The target is a transcriptional regulator of the PadR-like family from Euryarchaeota, and the binder is a 68-residue minibinder.

Target sequence: MKHLEKFRGSLKLLILYLLDKEDLHGYALMQKLSELFINYKPSSGVIYPTLQGLKRSGYIEYVKFEADEKSRNENKNNENENENKKNNHSKKLYRITDKGREYLKENDKKLKRIFEHINNINEFYDLGGKSLKEAMTIVIKEIPNLSEKQKKELKTVMTESSKKIKMILLGD

Starting binder sequence: SEYKLEKLLFVLVIEYLGLQDEFIRKYGKYDENGELTEEIKEQIRAMDKWFEDFADRFEAEFRKEEAQ

Computed backbone of the complex, before any changes:
Amino acid sequence: MKHLEKFRGSLKLLILYLLDKEDLHGYALMQKLSELFINYKPSSGVIYPTLQGLKRSGYIEYVKFEADEKSRNENKNNENENENKKNNHSKKLYRITDKGREYLKENDKKLKRIFEHINNINEFYDLGGKSLKEAMTIVIKEIPNLSEKQKKELKTVMTESSKKIKMILLGD
Amino acid sequence: SEYKLEKLLFVLVIEYLGLQDEFIRKYGKYDENGELTEEIKEQIRAMDKWFEDFADRFEAEFRKEEAQ
């Protein structure tokens, strides 16, 4: 899992960067991370395992006072009526530890490089990558309805576009 | 250059993770505790392995082409 683990390490640093500015719950972390990327919104399936890893490493912790107060208030007010309110208010607030701040500081150059990569992805989508992704989504949806002629034409366009993109990137 | 390769690999990971999220949204199955079933987890592990193999081949090919 070489490449995926490298990215998970990048995600850990981004989460620490955000928590160094303020205490956040998991939903707010997802929203703030999605604000860094134009076309990628990290899911709970990616974020929560990463948060658990950071907690096991001692880099973040729960803020127990605010979590306890929210849970207690919800229980007092709505024990008989609203089971869904318990689920909505069971958010855990995360805080960076001193160990987490030291880890973030030790990896400052790596963090800067991660922001450069994010900027490059955002520029790719601004160059027309977003429109291209939207067109491909339409193609995927319409695959059952495509004629053999349309399939051949799309194959030609995608193959030639791939070659031209490679020539631009490798021709420097 | 290693920086060009690093940028391309970062993009590939982001796109793959988007595809994995779509797979989970369309085909995800959950147990009584709200966790993905072992069947789905195994499929995700197979997808992760496929992606790692693809990324390794992409990396090797990029280095071969740049050396020319």
């Amino acid at each position: 899992m070489k490449h995926l683990e490298k990215f998970r390490g990048s995600l850990k640093l981004l989460i620490l960067y955000l928590l160094d500015k303020e205490d956040l719950h998991g939903y707010a972390l997802m929203q703030k991370l999605s604000e860094l990327f134009i076309n990628y919104k990290p899911s709970s399936g990616v974020i929560y395992p990463t948060l658990q890893g950071l907690k096991r490493s001692g880099y973040i912790e729960y803020v127990k006072f605010e979590a306890d107060e929210k849970s207690r208030n919800e229980n007092k007010n709505n024990e008989n009526e609203n089971e869904n309110k318990k689920n909505n208010h069971s958010k855990k607030l995360y805080r960076i530890t001193d160990k987490g701040r030291e880890y973030l500081k030790e990896n400052d150059k790596k963090l800067k490089r991660i922001f450069e990569h994010i900027n490059n992805i955002n520029e790719f989508y601004d160059l027309g990558g977003k429109s291209l992704k939207e067109a491909m989504t339409i193609v995927i949806k319409e695959i059952p309805n495509l004629s053999e002629k349309q399939k051949k034409e799309l194959k030609t366009v995608m193959t030639e576009s791939s070659k031209k993109i490679k020539m631009i990137l490798l021709g420097d | 250059s290693e920086y060009k390769l690093e940028k391309l690999l970062f993009v590939l990971v982001i796109e793959y993770l988007g595809l994995q999220d779509e797979f989970i949204r369309k085909y995800g199955k959950y147990d009584e505790n709200g966790e993905l079933t072992e069947e789905i987890k195994e499929q995700i592990r197979a997808m992760d392995k496929w992606f790692e193999d693809f990324a390794d081949r992409f990396e090797a090919e990029f280095r071969k082409e740049e050396a020319q």

The structures here, and every effect on binding, were computed by scoring the interfaces of modelled complexes; nothing was measured at the bench.

The first mutant carried E6H, in the binder's first helix. In the starting design, E6 formed a salt bridge with the target's R113 and packed against the target's H117, both on one target helix. What would a histidine do there? Predicted affinity fell, and the starting design remained the running best. The model did not place H6 reliably, so its new contacts can't be read. The likely reason is charge: histidine is neutral much of the time and never negative, so it could not replace glutamate as a partner for R113.

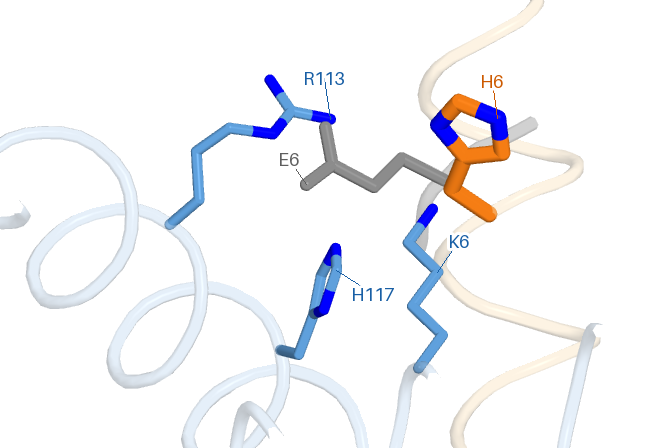
Close-up of E6H, with the old side chain in gray, the new one in orange and the target's K6, R113 and H117 in blue. Each close-up shows one of several predicted models, with close polar atoms joined by dashes; the text follows the consensus of the predictions, so the two can differ.

Next came F51A, in the binder's second helix. F51 had laid its aromatic ring against the target's L4. The mutation was predicted to be harmful, and the running best did not change. A51 made no lasting contact with the target. Alanine was probably just too small to reach L4, so a greasy contact was lost with nothing in its place.

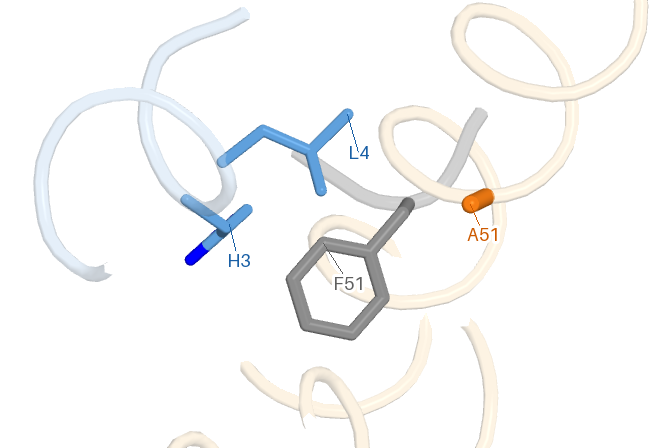
Close-up of F51A, with the target's H3 and L4.

We stayed on the second helix for E52K. E52 was a busy residue: it packed against the target's M1, K2, H3 and L4, and its side chain hydrogen-bonded to the backbone of K2, H3 and L4. With lysine there, predicted affinity fell a long way, so the running best stood. The model gave no trustworthy placement for K52. Reversing the charge is the likely problem, since a positive side chain would have sat close to the target's own K2.

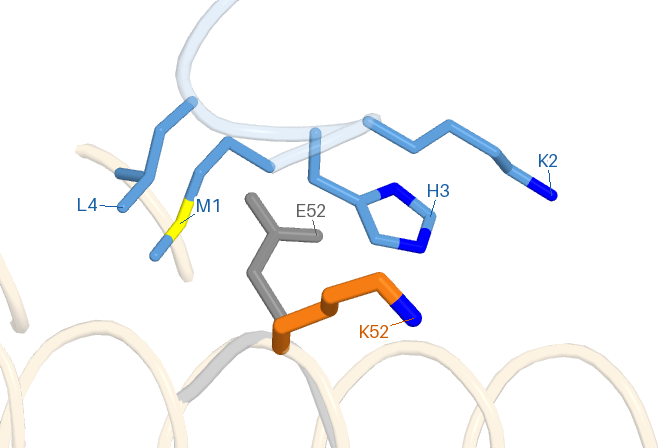
Close-up of E52K, the mutant laid onto the earlier design's pose, with the target's M1, K2, H3 and L4.

The following mutant combined two mutations, E6V and E52D. One touched the residue that held R113 and H117, the other the residue that held the target's first four positions. Together they were predicted to be very harmful, and the running best was kept. Neither new side chain was placed with confidence. Valine carries no charge to offer R113, while aspartate keeps the charge of glutamate on a shorter side chain. Either change could have hurt, and this mutant can't tell us how the damage was shared.

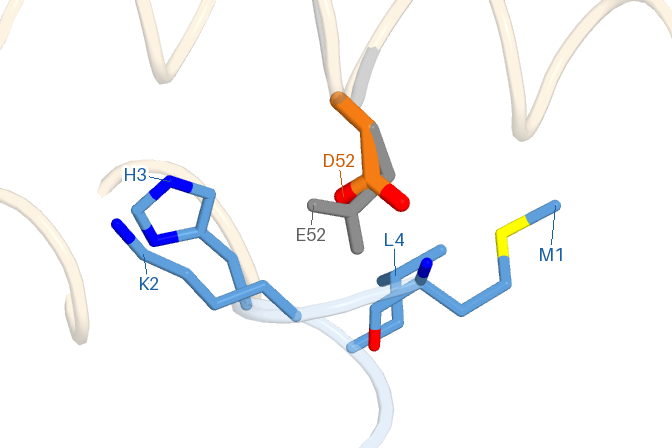
Close-up of E52D from the double mutant, laid onto the earlier design's pose, with the target's M1, K2, H3 and L4.

Then E65H, near the end of the second helix. E65 had no lasting contact with the target to begin with. The mutation was predicted to be harmless, with binding about level, and the running best was left as it was. H65 made no lasting contact either, which fits: a side chain that isn't touching the target has little to lose.

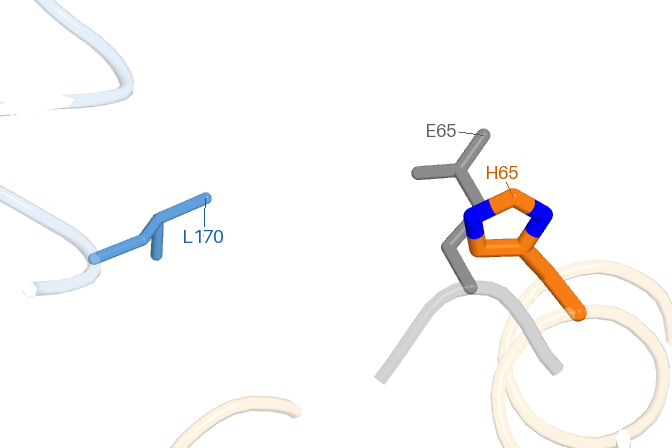
Close-up of E65H, with the target's L170.

A55P came next, in the middle of the second helix. A55 was a small residue resting against the target's H3. How would proline fare in its place? Predicted affinity dropped sharply, and the running best was unchanged. The position of P55 could not be trusted. Proline is a poor fit inside a helix because its ring removes a backbone hydrogen-bond donor, so the trouble may have been with the helix itself more than with the contact to H3.

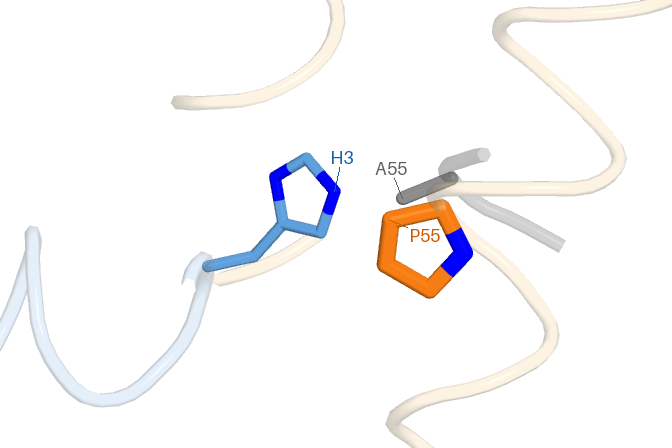
Close-up of A55P, with the target's H3.

Back on the first helix, the next mutation was F10Y. F10 had packed against the target's F7, H117, I118 and I121, a largely greasy set of neighbors. Tyrosine is nearly the same shape with one added hydroxyl. It was predicted to be harmful, and the design with phenylalanine stayed in front. Y10 still met the target's F7, H117 and I121, but it had exchanged I118 for S10. Elsewhere, the binder's L17 picked up the target's L4, and the binder's L19 picked up I140. Those gains did not make up the difference, perhaps because the polar hydroxyl was unwelcome among greasy side chains.

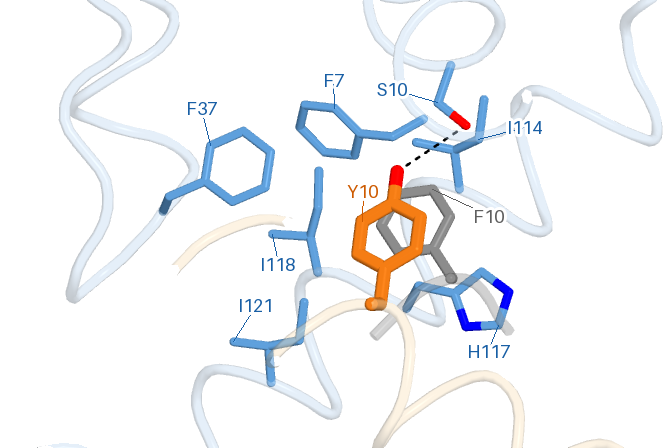
Close-up of F10Y, with the target's F7, S10, F37, I114, H117, I118 and I121.

We returned to position 6 with E6N. Asparagine is polar like glutamate, but shorter and uncharged. The glutamate's partners were still R113 and H117. Predicted affinity went down, and the running best held. N6 had only a glancing contact with the target's K6, and the binder's Y3 lost its packing against R113. Once more the simplest reading is that the missing negative charge mattered: polarity alone did not replace the salt bridge.

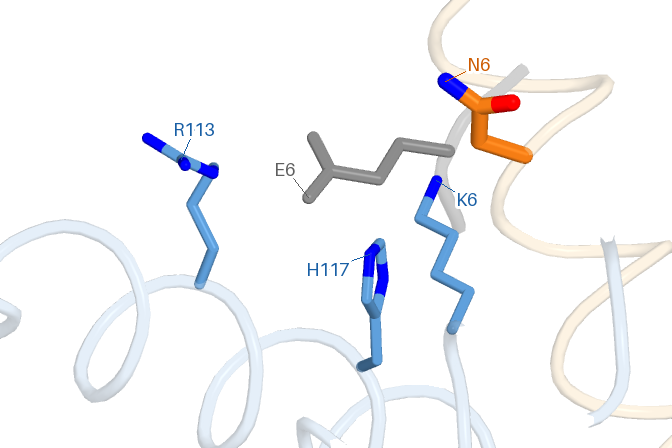
Close-up of E6N, with the target's K6, R113 and H117.

Another pair followed, E6R with L9R, both on the first helix. E6 had its salt bridge to R113, and L9 packed against the target's H3. This double mutant was predicted to be much worse, so the running best carried on. Neither arginine had a reliable placement. R6 would have put positive charge beside the target's R113, and like charges repel, but L9R may have done harm as well, and the two were not separated.

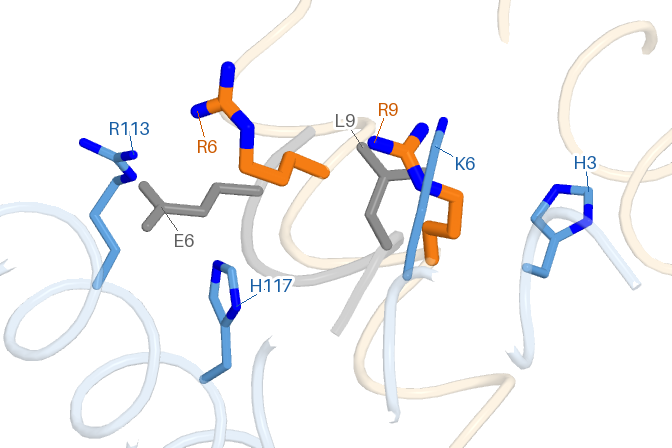
Close-up of E6R and L9R, with the target's H3, K6, R113 and H117.

L17E was next, further along the first helix. L17 sat against two aromatic residues of the target, F7 and Y40. What happens when a greasy side chain there becomes an acid? A large predicted loss, and no change to the running best. E17 could not be placed with confidence. The likely reason is that a charged group is costly to bury against aromatic rings that leucine had suited well.

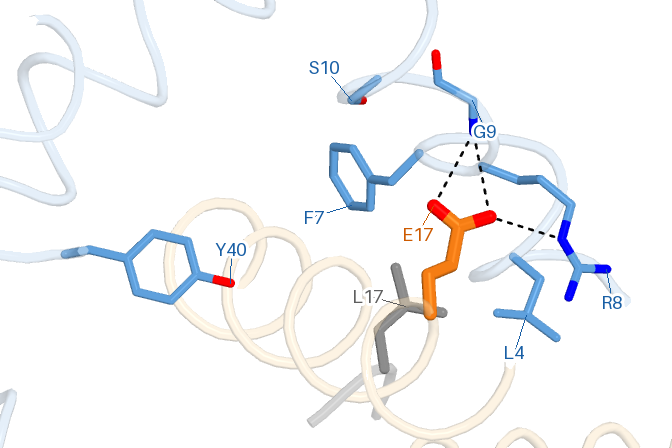
Close-up of L17E, with the target's L4, F7, R8, G9, S10 and Y40.

The neighboring residue was then changed by G18M. G18 has no side chain, and it had no lasting contact with the target. The mutation was predicted to be helpful, and this mutant became the running best, so M18 was carried forward. M18 packed against the target's Y40. A long, greasy side chain had probably filled space that glycine left empty.

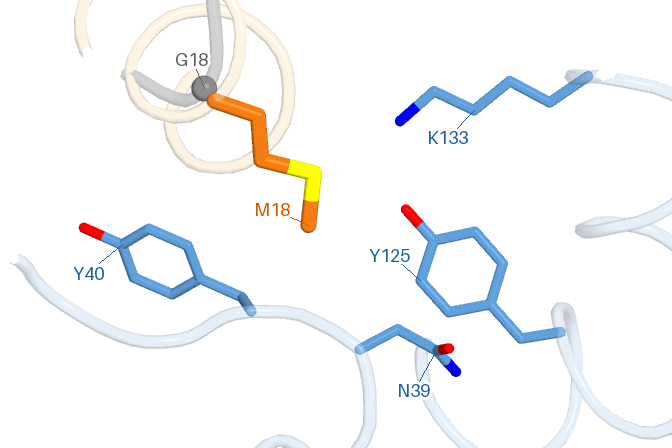
Close-up of G18M, with the target's N39, Y40, Y125 and K133.

On that new background came a double mutant, Y3E with L17E. Y3 had packed against the target's R113 and H117 and hydrogen-bonded to E116, while L17 still sat against F7 and Y40. Predicted affinity fell heavily, and the M18 design remained the running best. E3 ended up near the target's E116, two negative charges close together. E17 kept its contact with the target's F7 but not with Y40. There were gains elsewhere: the side chain of the binder's K4 hydrogen-bonded to the backbone of L169, K7 packed against N120, and L8 against L169. They did not rescue the design. L17E had already been very harmful alone, so it may well account for much of the loss; the share due to Y3E is unknown.

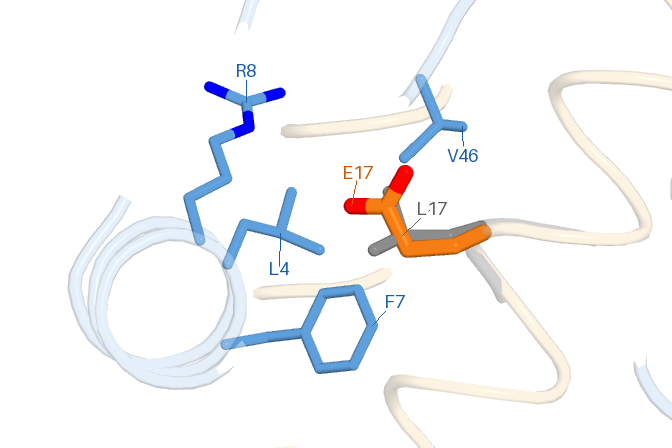
Close-up of L17E from the double mutant, with the old binder laid onto the new pose and the target's L4, F7, R8 and V46.

Y3 changed again in the next mutant, Y3R, this time together with I14A. In the running best, I14 packed against the target's F7, F37, Y40 and I121, and Y3 had the same partners as before. The pair was predicted to be strongly harmful, and the running best stayed put. Neither R3 nor A14 was placed reliably. Alanine is much smaller than isoleucine and would have covered less of that greasy patch, but arginine at position 3 was a large change too, so the blame can't be divided.

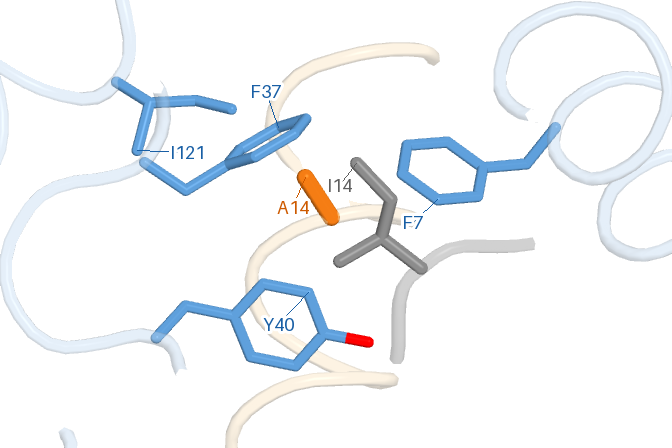
Close-up of I14A from the double mutant, with the target's F7, F37, Y40 and I121.

Next, Y16F and Q20R were introduced together. Y16 packed against the target's L4, and Q20 had no lasting contact. Predicted affinity rose, and this mutant became the running best, with both mutations carried forward. F16 still packed against L4, R20 only grazed the target's V46, and E52 lost its packing against L4. These contacts don't explain the gain. Losing a hydroxyl beside a greasy leucine might have helped, but that is a guess, and the two mutations were never tested apart.

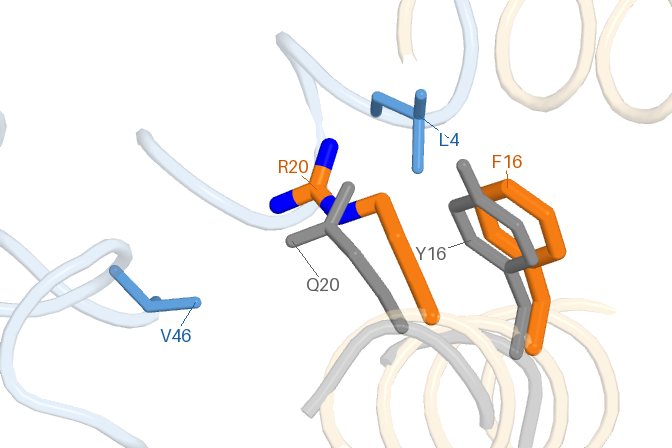
Close-up of Y16F and Q20R, with the target's L4 and V46.

Then K7F. The binder's K7 packed against the target's H117, next to the patch held by F10. The swap from a charged chain to an aromatic ring was predicted to be helpful, and it became part of the running best. The binder's F7 now packed against H117, N120 and I121. Y3 also gained a hydrogen bond to N120, and F10 gained packing against I114. The broad, greasy ring probably suited this stretch of the target's helix better than lysine had.

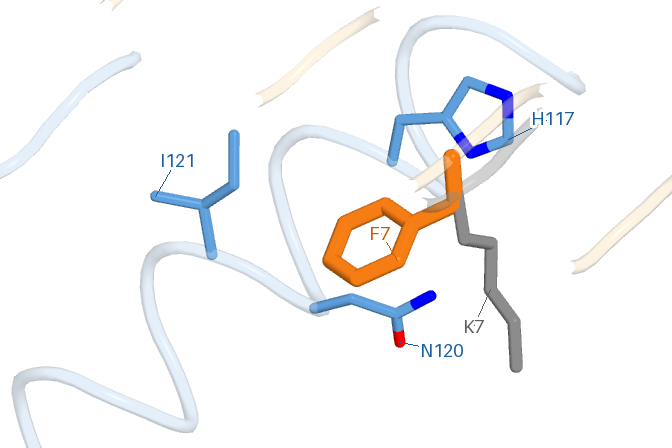
Close-up of K7F, with the target's H117, N120 and I121.

V13A was tried on this design. V13 packed against the target's H3 and F7. The mutation was predicted to be harmless, leaving binding about the same, and the running best kept its valine. A13 still touched the target's F7 but no longer H3. The smaller side chain had evidently given up little that counted.

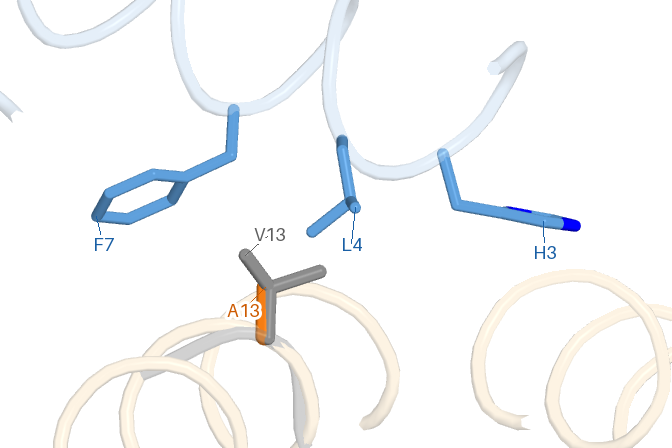
Close-up of V13A, with the target's H3, L4 and F7.

L9Y followed. L9 packed against the target's H3, and tyrosine would bring a larger side chain with a polar end. Predicted affinity fell, and the running best was retained. Y9 still packed against H3, so the loss did not come from a missing contact at that position. Around it, the binder's E52 gained a hydrogen bond to H3 while D56 lost its own. The contacts don't settle the matter, though the bulkier ring may have disturbed a close fit.

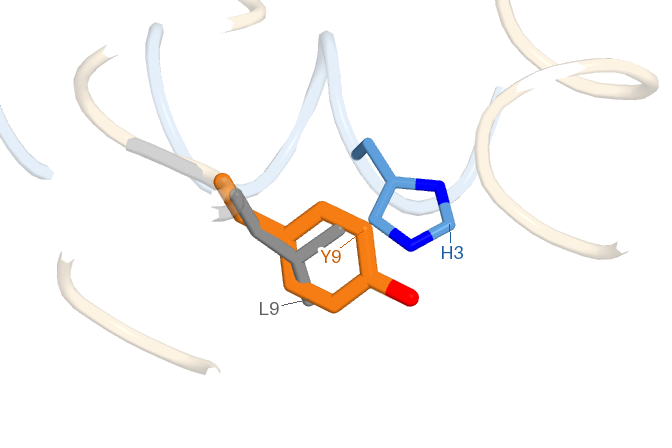
Close-up of L9Y, with the target's H3.

Position 7 came up again with F7D, in the binder. F7 was the ring packed against H117, N120 and I121. How would a small acid compare? It was predicted to be harmful, and F7 stayed in the running best. D7 hydrogen-bonded to H117 and N120 but no longer touched I121. Nearby, E6 lost both its packing and its hydrogen bond to H117, and F10 lost I114, while E15 gained packing against K133. The new polar contacts were apparently a poor trade for the greasy ones.

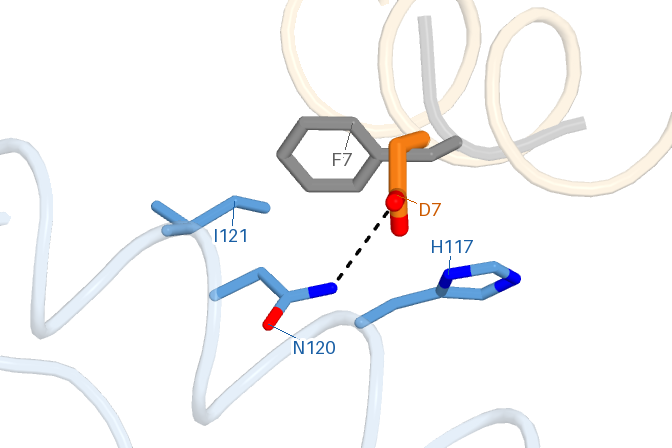
Close-up of F7D, with the target's H117, N120 and I121.

On the second helix, D48V was then tried. D48 packed against the target's M1 and L4. The prediction put this mutant about level with the running best, which was not replaced. V48 kept L4 but not M1, E6 lost its hydrogen bond to H117, and F10 lost its packing against F37. Those small losses seemed to matter little overall, so neither side chain had a clear advantage here.

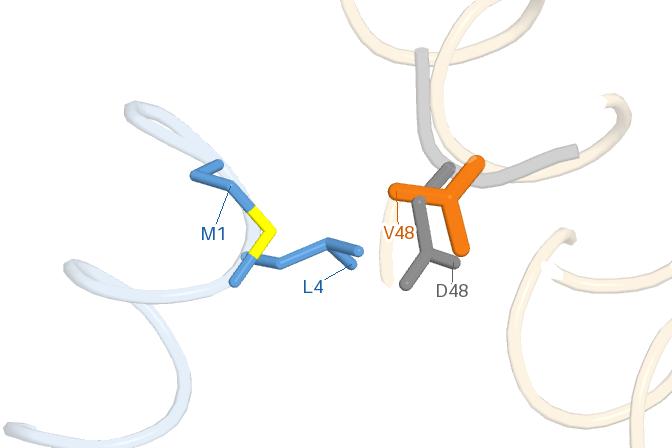
Close-up of D48V, with the target's M1 and L4.

The overall best was therefore the mutant that added K7F to G18M, Y16F and Q20R. It was predicted to bind far better than the starting design, and its modelled interface was confident.

Final binder sequence: SEYKLEFLLFVLVIEFLMLRDEFIRKYGKYDENGELTEEIKEQIRAMDKWFEDFADRFEAEFRKEEAQ

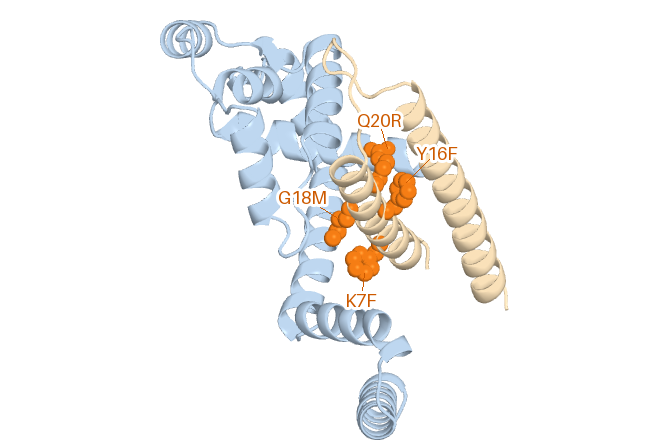
The whole final complex, with the target in pale blue, the binder in pale orange and the side chains that differ from the start shown as orange spheres.

So what does this target want from a binder? The predictions favor a first helix that presents a mostly greasy face, with one well-placed negative charge. At position 6, keep glutamate for the target's R113 and H117; every replacement tried there did worse, though two of them came with partner mutations. At position 7, an aromatic ring was favored over both lysine and aspartate. At position 10, phenylalanine was favored over tyrosine, so avoid adding polarity there. Leucine suited position 9 better than tyrosine did, and position 17 should stay greasy, because glutamate was very costly there. Methionine at 18 was a gain over glycine, reaching the target's Y40.

On the second helix, the predictions favor glutamate at 52, facing the start of the target chain, and strongly disfavor lysine. Phenylalanine at 51 is worth keeping for the target's L4, and proline should be kept out of position 55. Some places are more forgiving: 13 accepted valine or alanine, 48 aspartate or valine, and 65 glutamate or histidine.

Other lessons are less certain. Phenylalanine at 16 and arginine at 20 helped as a pair, with the credit undivided. Tyrosine at 3 and isoleucine at 14 make sensible contacts, but they were only changed alongside other residues, so their individual worth remains open.